Interviewer: A lone phenylalanine is the only aromatic residue at this site on B5G37_04640, a putative regulatory protein from Bacillota. The target's sequence is: MQLINIGFGNVVSARRVIAVVSPESAPIKRLGQEARDRGMLIDASFGRKTKSVLIMDSGHVVWSSLTPDVLEQRFTTQTQEDGQMGEEE

The starting nanobody is: DVQLVESGGGLVQAGGSLRVSCAASGRTFSIKAMGWFRQAPGKEREFVAAINLILDSTYYADSVKGRFTISRDSAKNTVYLQMNSLKPEDTAVYYCAALTVFVLQLPYLFLFIDYWGQGTQVTVSS

Folding the sequences together gives this model.
Amino acid sequence: MQLINIGFGNVVSARRVIAVVSPESAPIKRLGQEARDRGMLIDASFGRKTKSVLIMDSGHVVWSSLTPDVLEQRFTTQTQEDGQMGEEE
Amino acid sequence: DVQLVESGGGLVQAGGSLRVSCAASGRTFSIKAMGWFRQAPGKEREFVAAINLILDSTYYADSVKGRFTISRDSAKNTVYLQMNSLKPEDTAVYYCAALTVFVLQLPYLFLFIDYWGQGTQVTVSS
């Protein structure tokens, strides 16, 4: 199971992430508000500016203060450094 | 703007092989994935193969697994589709597609396509 750090020690399962998007567009902002209204928003930015929105296959929307580029790199790095989080055979 | 230009299509006998390529130009630095779709006469456009340019992961439609291979140039502006063991039902116009969203799950890839090429005809004779 590949876990991705999305800031402040919070992690998500890589296989559960549909997409990583910028929070700049009105449709993405509406998605976040709708998720909040349904109790499906996870704010992992902890008072800092939200720089990325992760769309989860559970229906949750996750806010991160990390940029899309940083998160993309973490997906790449975690794949290359398999087992860093103690994954067992 | 991103422009996608396919090449390499043609006529080939069943059981044969063909390699098509897609060159991307313009503002290509934002592209996160590229792939191939195909459309036979009278049918809807269907997914064939894709490559995530960030993760180097590849994805294939069940109908082409084991026969088709998607790859890319190390410069990341060109993707290739190697088509082996071709069948008459592979006859279609093959379209290159590109997207600028980092999508991690195949079923959602079609929803995020930003750019389409003009297509290249592949014809497989029996």

How should we read the designs?

Designer: Every structure and every change in binding described here is computed, not measured. Numbering runs sequentially along each chain, without an antibody scheme. All edits are in the binder, and each design is compared with the template, the best one so far.

Interviewer: We begin with leucine 55 to phenylalanine, leucine 104 to isoleucine and tyrosine 108 to alanine. What do the originals touch?

Designer: Leu55 rests on target Phe75 and Thr76, Leu104 on target Val17 and Phe75, and Tyr108 on target Ile18. With the edits, predicted binding is far weaker, and no reliable pose emerges. Disturbing several hydrophobic contacts at once may spoil the fit.

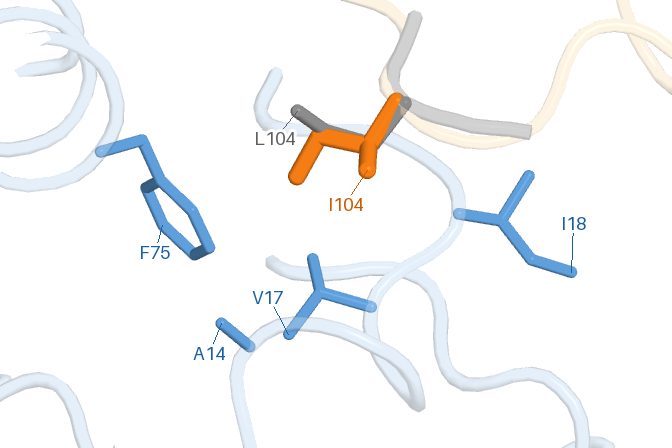
Leucine 104 to isoleucine near target Val17 and Phe75, with the old side chain gray, the new one orange and target residues blue. Only one of the repeated predictions is pictured each time, with dashes for its possible hydrogen bonds; only those that persist from model to model count as bonds in the text.

Interviewer: What about isoleucine 54 to leucine with phenylalanine 102 to tryptophan?

Designer: Ile54 contacts target Glu72 and Thr76. Phe102, in CDR3, lies against target Val20, Glu72 and Phe75, pairing backbones with Val20. Binding is predicted to be much weaker. The placement is uncertain, but tryptophan may be too bulky there.

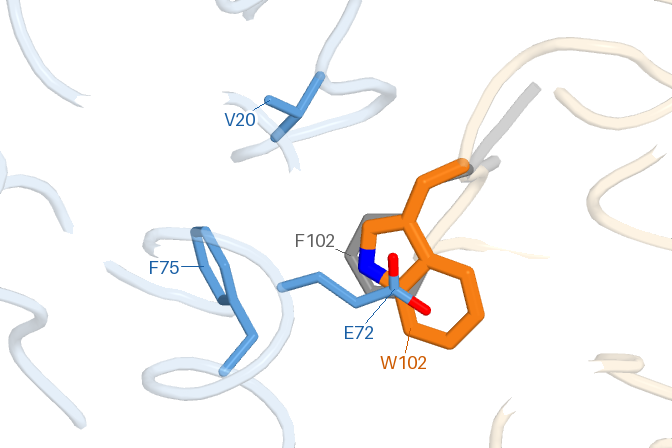
Phenylalanine 102 to tryptophan, beside target Val20, Glu72 and Phe75.

Interviewer: And threonine 58 to isoleucine, leucine 99 to valine and valine 103 to leucine?

Designer: Thr58 and Leu99 have no lasting target contact, while Val103 grazes target Ile18 and Ala19. Predicted binding is far stronger, and all three edits enter the template. Leu103 and Leu104 now press on target Ile18, and binder Gln105 gains a backbone hydrogen bond to it. Binder Lys32 loses its salt bridge to target Asp69, and binder Leu55 leaves target Phe75. The longer leucine plausibly seats CDR3 better along the target strand, though no edit is tested alone.

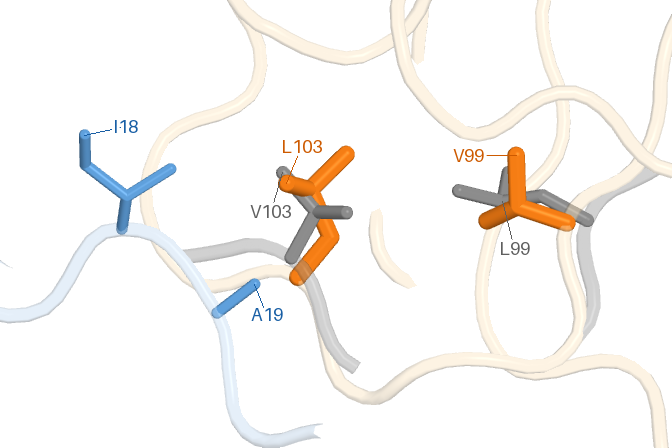
Valine 103 to leucine and leucine 99 to valine, with target Ile18 and Ala19.

Interviewer: How about phenylalanine 102 to histidine, leucine 104 to isoleucine and glutamine 105 to methionine?

Designer: Phe102 and Leu104 both touch target Phe75, and Gln105 hydrogen-bonds to target Asp57 and the backbone of Arg15 and Val17. The result is much weaker predicted binding. His102 hydrogen-bonds to target Asp69 and Glu72 but leaves Phe75, which binder Ile104 still reaches. Met105 cannot make glutamine's side-chain bonds, and binder Leu103 slips off target Ile18. The new polar contacts apparently fail to repay those losses.

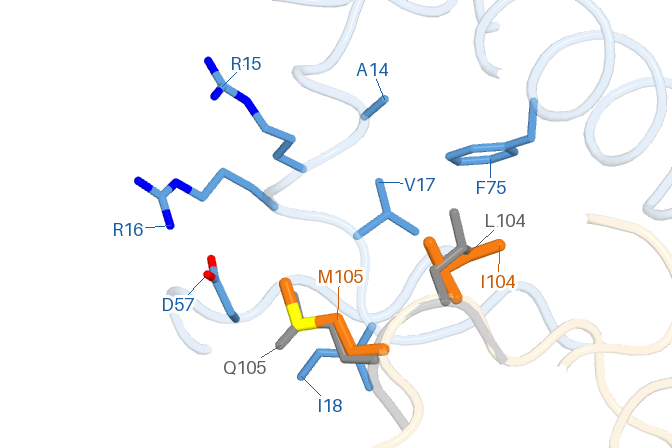
Glutamine 105 to methionine and leucine 104 to isoleucine, near target Val17, Asp57 and Phe75.

Interviewer: Take phenylalanine 102 to valine, glutamine 105 to isoleucine and phenylalanine 112 to methionine. What happens?

Designer: Phe102 covers target Val20, Gln105 bonds to target Asp57, and Phe112 sits on target Ile18, Ala19 and Ile55. Modelled binding becomes far weaker, with no dependable pose. Removing two rings and an amide probably costs both packing and hydrogen bonds.

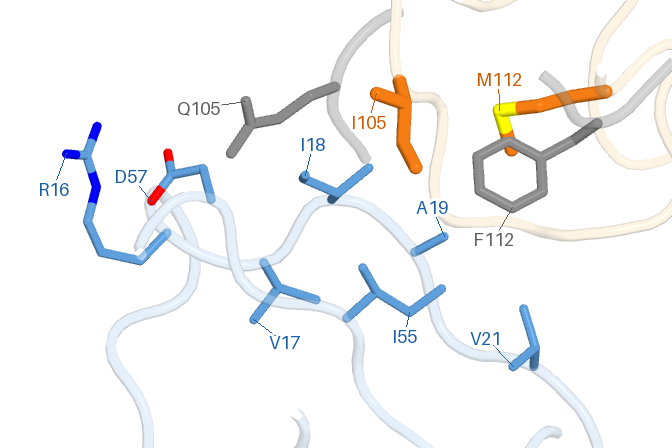
Glutamine 105 to isoleucine and phenylalanine 112 to methionine, overlaid on the template's pose near target Ile18, Ile55 and Asp57.

Interviewer: What of phenylalanine 102 to tyrosine, leucine 103 to arginine and leucine 104 to isoleucine?

Designer: The originals line the target from Val17 to Val20. Predicted binding is much weaker, and the complex is unresolved. Arginine's charge may be unwelcome beside target Ile18, but the other edits could matter as much.

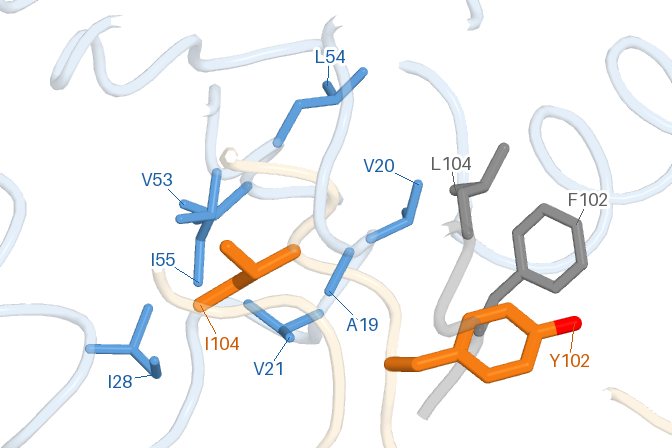
Phenylalanine 102 to tyrosine and leucine 104 to isoleucine, overlaid on the template's pose near target Ala19, Val20 and Val21.

Interviewer: And valine 101 to methionine with phenylalanine 102 to valine?

Designer: Val101 touches target Val21, while Phe102 spans target Val20 and Phe75. This pair gives far weaker predicted binding and no trustworthy placement. Valine is probably too short to bridge strand and helix as the ring does.

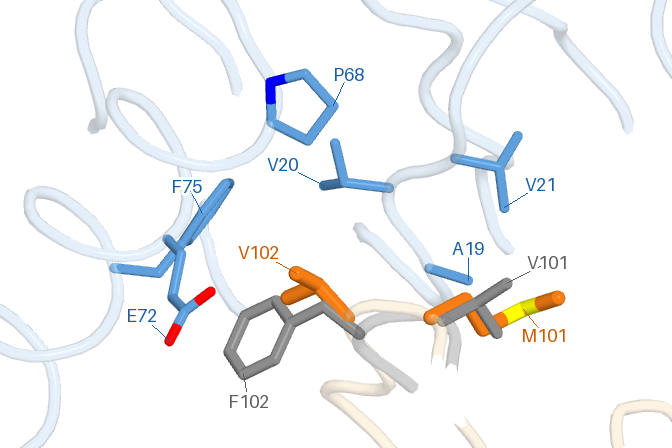
Phenylalanine 102 to valine and valine 101 to methionine, with target Val20, Val21 and Phe75.

Interviewer: What follows from aspartate 56 to glycine, isoleucine 58 back to threonine and glutamine 105 to arginine?

Designer: Only Gln105 has steady contacts, including its bonds to target Arg15, Val17 and Asp57. Predicted binding is weaker. Arg105 forms a salt bridge with target Asp57 but loses Val17, and binder Lys32 no longer packs against target Glu72. Thr58 gains backbone bonds to Gly86 and Glu88 in the target's tail. Glutamine's fit may be worth more than the added charge, although the other edits cloud that reading.

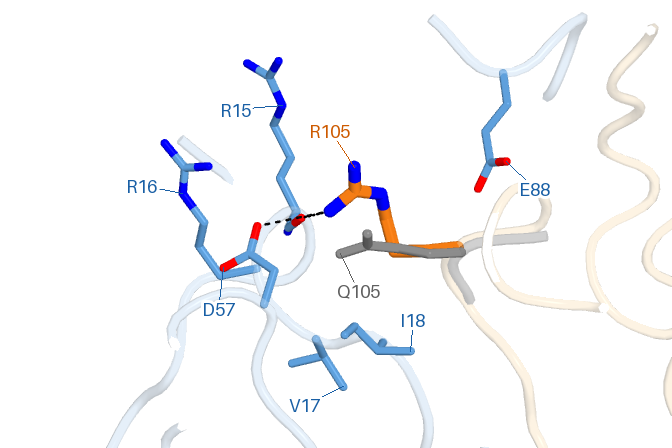
Glutamine 105 to arginine, near target Arg15, Val17 and Asp57.

Interviewer: How do phenylalanine 102 to tyrosine, glutamine 105 to valine and phenylalanine 112 to leucine fare?

Designer: Phe102 meets target Val20, and the other two share target Ile18. Binding comes out far weaker in the prediction. There is no clear pose to inspect, but valine's lack of a hydrogen-bonding side chain may contribute.

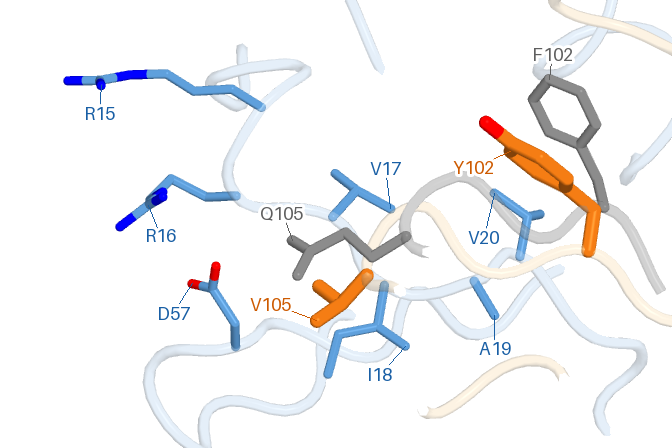
Phenylalanine 102 to tyrosine and glutamine 105 to valine, overlaid on the template's pose near target Ile18, Val20 and Asp57.

Interviewer: What about isoleucine 54 to threonine with leucine 104 to valine?

Designer: Ile54, in CDR2, leans on target Glu72, and Leu104 on target Val17, Ile18, Ala19 and Phe75. Predicted binding is stronger, so the template takes both edits. Thr54 keeps its packing and adds a hydrogen bond to target Glu72. Val104 touches less, but retains target Val17, Phe75 and the backbone bond to Ile18, while binder Leu55 regains target Phe75. A hydroxyl likely suits the neighbouring acid better than a hydrocarbon does, though either edit could be responsible.

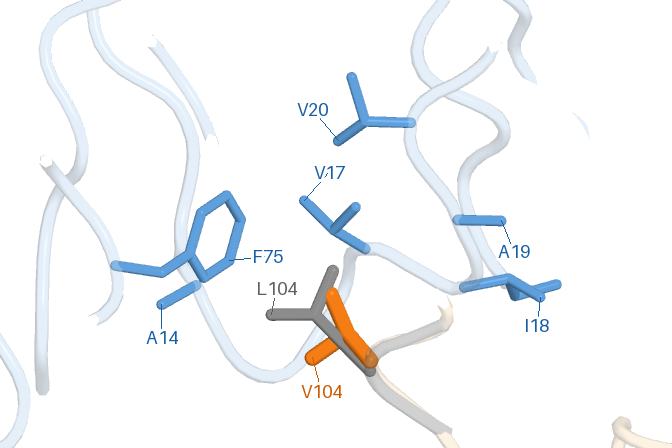
Leucine 104 to valine, among target Val17, Ile18 and Phe75.

Interviewer: And lysine 32 to arginine with tyrosine 108 to serine?

Designer: Lys32, in CDR1, makes a salt bridge with target Glu72, and Tyr108 covers target Ile18. Here predicted binding is much weaker. Arg32 pairs with both Asp69 and Glu72 on the target, but Ser108 hardly reaches target Ile18. Losing the ring may outweigh the extra salt bridge.

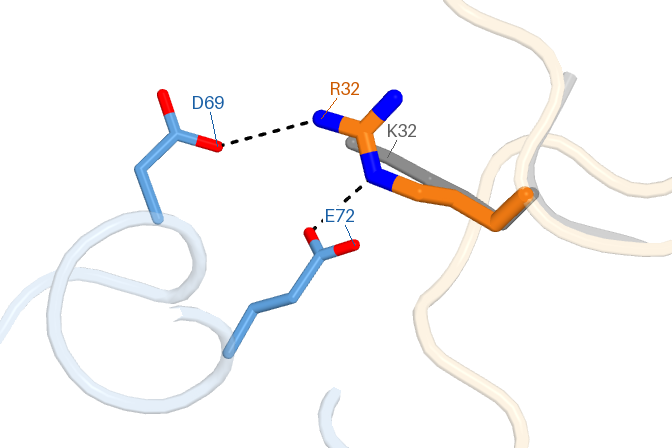
Lysine 32 to arginine, beside target Asp69 and Glu72.

Interviewer: Suppose the edits are lysine 32 to isoleucine and phenylalanine 112 to tyrosine?

Designer: Lys32 pairs with target Glu72, and Phe112 lies on target Ile18, Ala19 and Ile55. Expected binding is far weaker, without a settled pose. Isoleucine cannot form the salt bridge, and tyrosine's hydroxyl may sit poorly on that nonpolar patch.

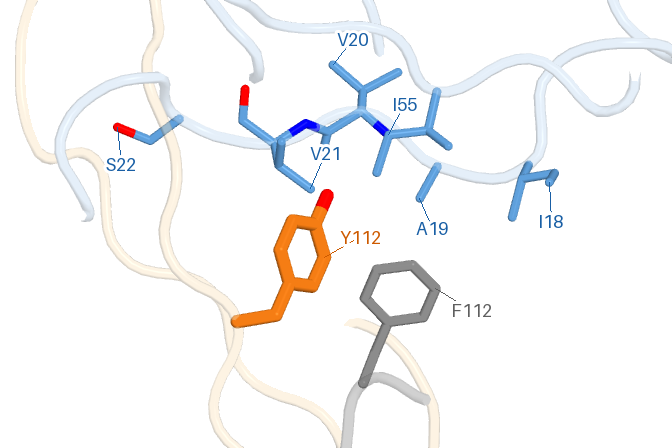
Phenylalanine 112 to tyrosine, overlaid on the template's pose near target Ile18, Ala19 and Ile55.

Interviewer: What comes of valine 101 to glutamate, phenylalanine 102 to histidine and phenylalanine 112 to tyrosine?

Designer: Their target partners include Val21, Val20 and Ala19, respectively. The prediction is much weaker binding, with the arrangement left uncertain. Each edit adds polarity, which is probably costly to bury against a hydrophobic strand.

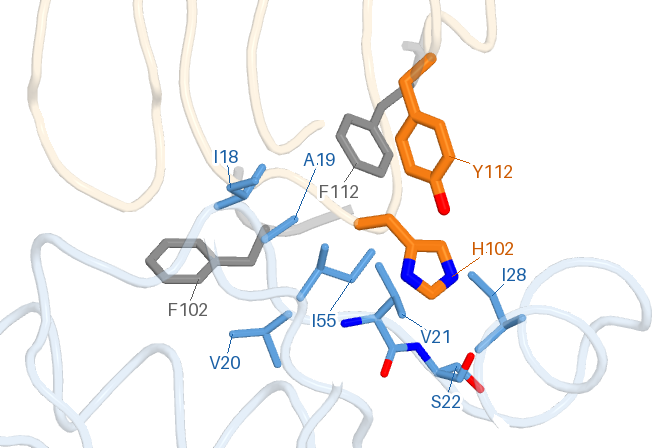
Phenylalanine 102 to histidine and phenylalanine 112 to tyrosine, overlaid on the template's pose near target Ala19, Val20 and Val21.

Interviewer: And leucine 55 to methionine with phenylalanine 102 to serine?

Designer: Both originals rest against target Phe75. Computed binding is far weaker, and no convincing complex appears. Small, polar serine would likely leave the ring's space unfilled.

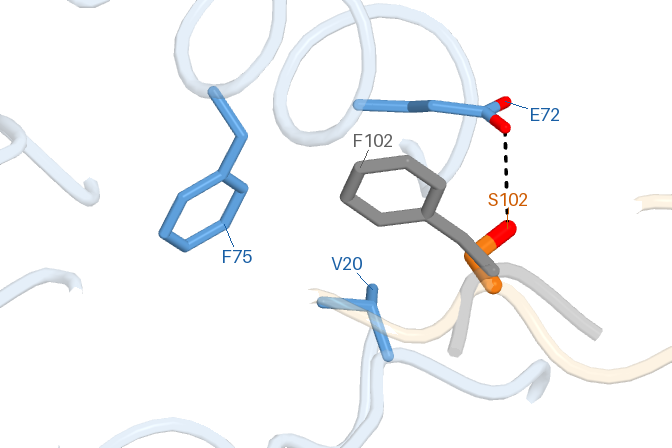
Phenylalanine 102 to serine, with target Val20, Glu72 and Phe75.

Interviewer: How about phenylalanine 102 to aspartate, valine 104 to alanine and glutamine 105 to isoleucine?

Designer: Phe102 touches target Glu72 and Phe75, Val104 target Val17 and Phe75, and Gln105 target Asp57. Much weaker binding is predicted. The new contacts cannot be read reliably, but aspartate may repel target Glu72, while the other edits remove bulk and an amide.

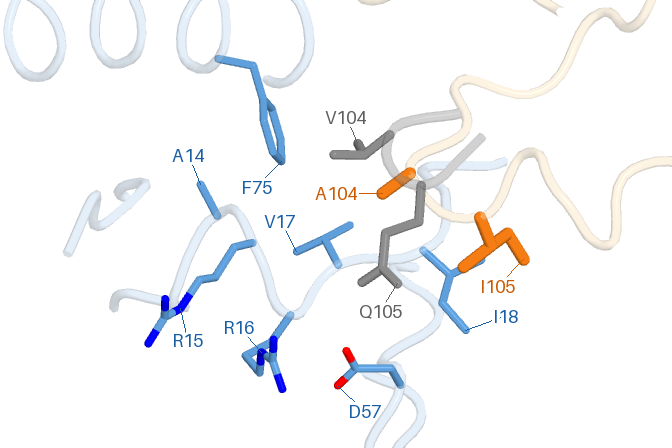
Glutamine 105 to isoleucine and valine 104 to alanine, overlaid on the template's pose near target Val17, Asp57 and Phe75.

Interviewer: What do leucine 55 to valine and phenylalanine 112 to serine do?

Designer: Binder Leu55 contacts target Phe75 and Thr76, and Phe112 the patch around target Ile18. Predicted binding turns far weaker, with no firm placement. Shrinking both side chains presumably strips packing from helix and strand together.

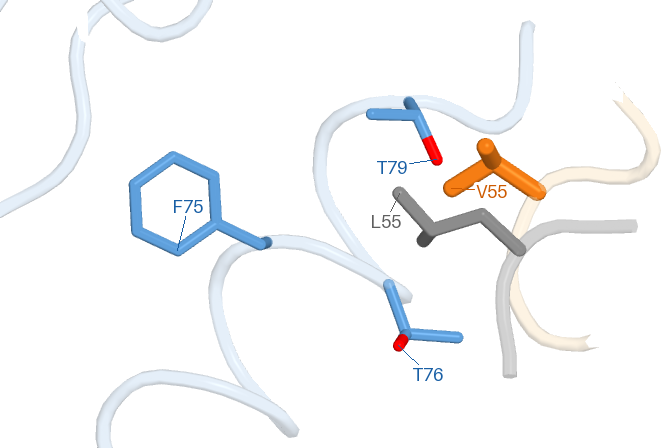
Leucine 55 to valine, near target Phe75, Thr76 and Thr79.

Interviewer: And valine 104 back to leucine with tyrosine 108 to asparagine?

Designer: Val104 sits against target Val17 and Phe75, and Tyr108 against target Ile18. Predicted binding is much weaker. Both replacements keep those contacts, though binder Leu55 loses target Phe75 and binder Gln105 loses its bond to target Val17. Leucine may nudge its neighbours, and asparagine may replace a ring poorly, but the contacts don't fully explain so large a drop.

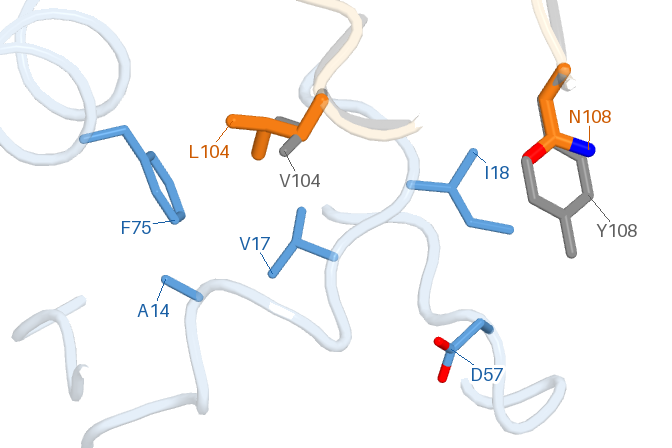
Valine 104 to leucine and tyrosine 108 to asparagine, with target Val17, Ile18 and Phe75.

Interviewer: Which design is best overall?

Designer: The one carrying isoleucine 54 to threonine, threonine 58 to isoleucine, leucine 99 to valine, valine 103 to leucine and leucine 104 to valine. Its predicted binding is far stronger than the starting nanobody's, and its interface is modelled with confidence. Its sequence is: DVQLVESGGGLVQAGGSLRVSCAASGRTFSIKAMGWFRQAPGKEREFVAAINLTLDSIYYADSVKGRFTISRDSAKNTVYLQMNSLKPEDTAVYYCAAVTVFLVQLPYLFLFIDYWGQGTQVTVSS

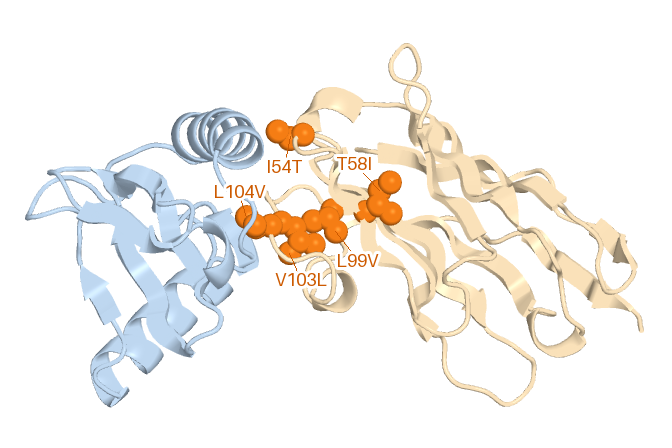
The whole final complex, with the target pale blue, the binder pale orange and side chains that differ from the start as orange spheres.

Interviewer: So what does this target want from a binder?

Designer: The predictions favor a CDR3 that pairs backbones with target Ile18 and Val20 and covers that strand with hydrophobic side chains. On the binder, that means phenylalanine at 102 reaching target Phe75, aliphatic residues at 101, 103 and 104, and the rings of Tyr108 and Phe112 around target Ile18. Binder Leu55 adds packing on the helix.

Polar groups are favored where they have partners: binder Gln105 with target Asp57 and the nearby backbone, and binder Lys32 and Thr54 with target Glu72.

The predictions discourage shrinking the rings, putting polar groups on the hydrophobic patch, or trading close fit for another salt bridge. Every design that replaces binder Lys32, Leu55, Val101, Phe102, Gln105, Tyr108 or Phe112 has weaker predicted binding, though the edits always come in groups, so each position's share remains an inference.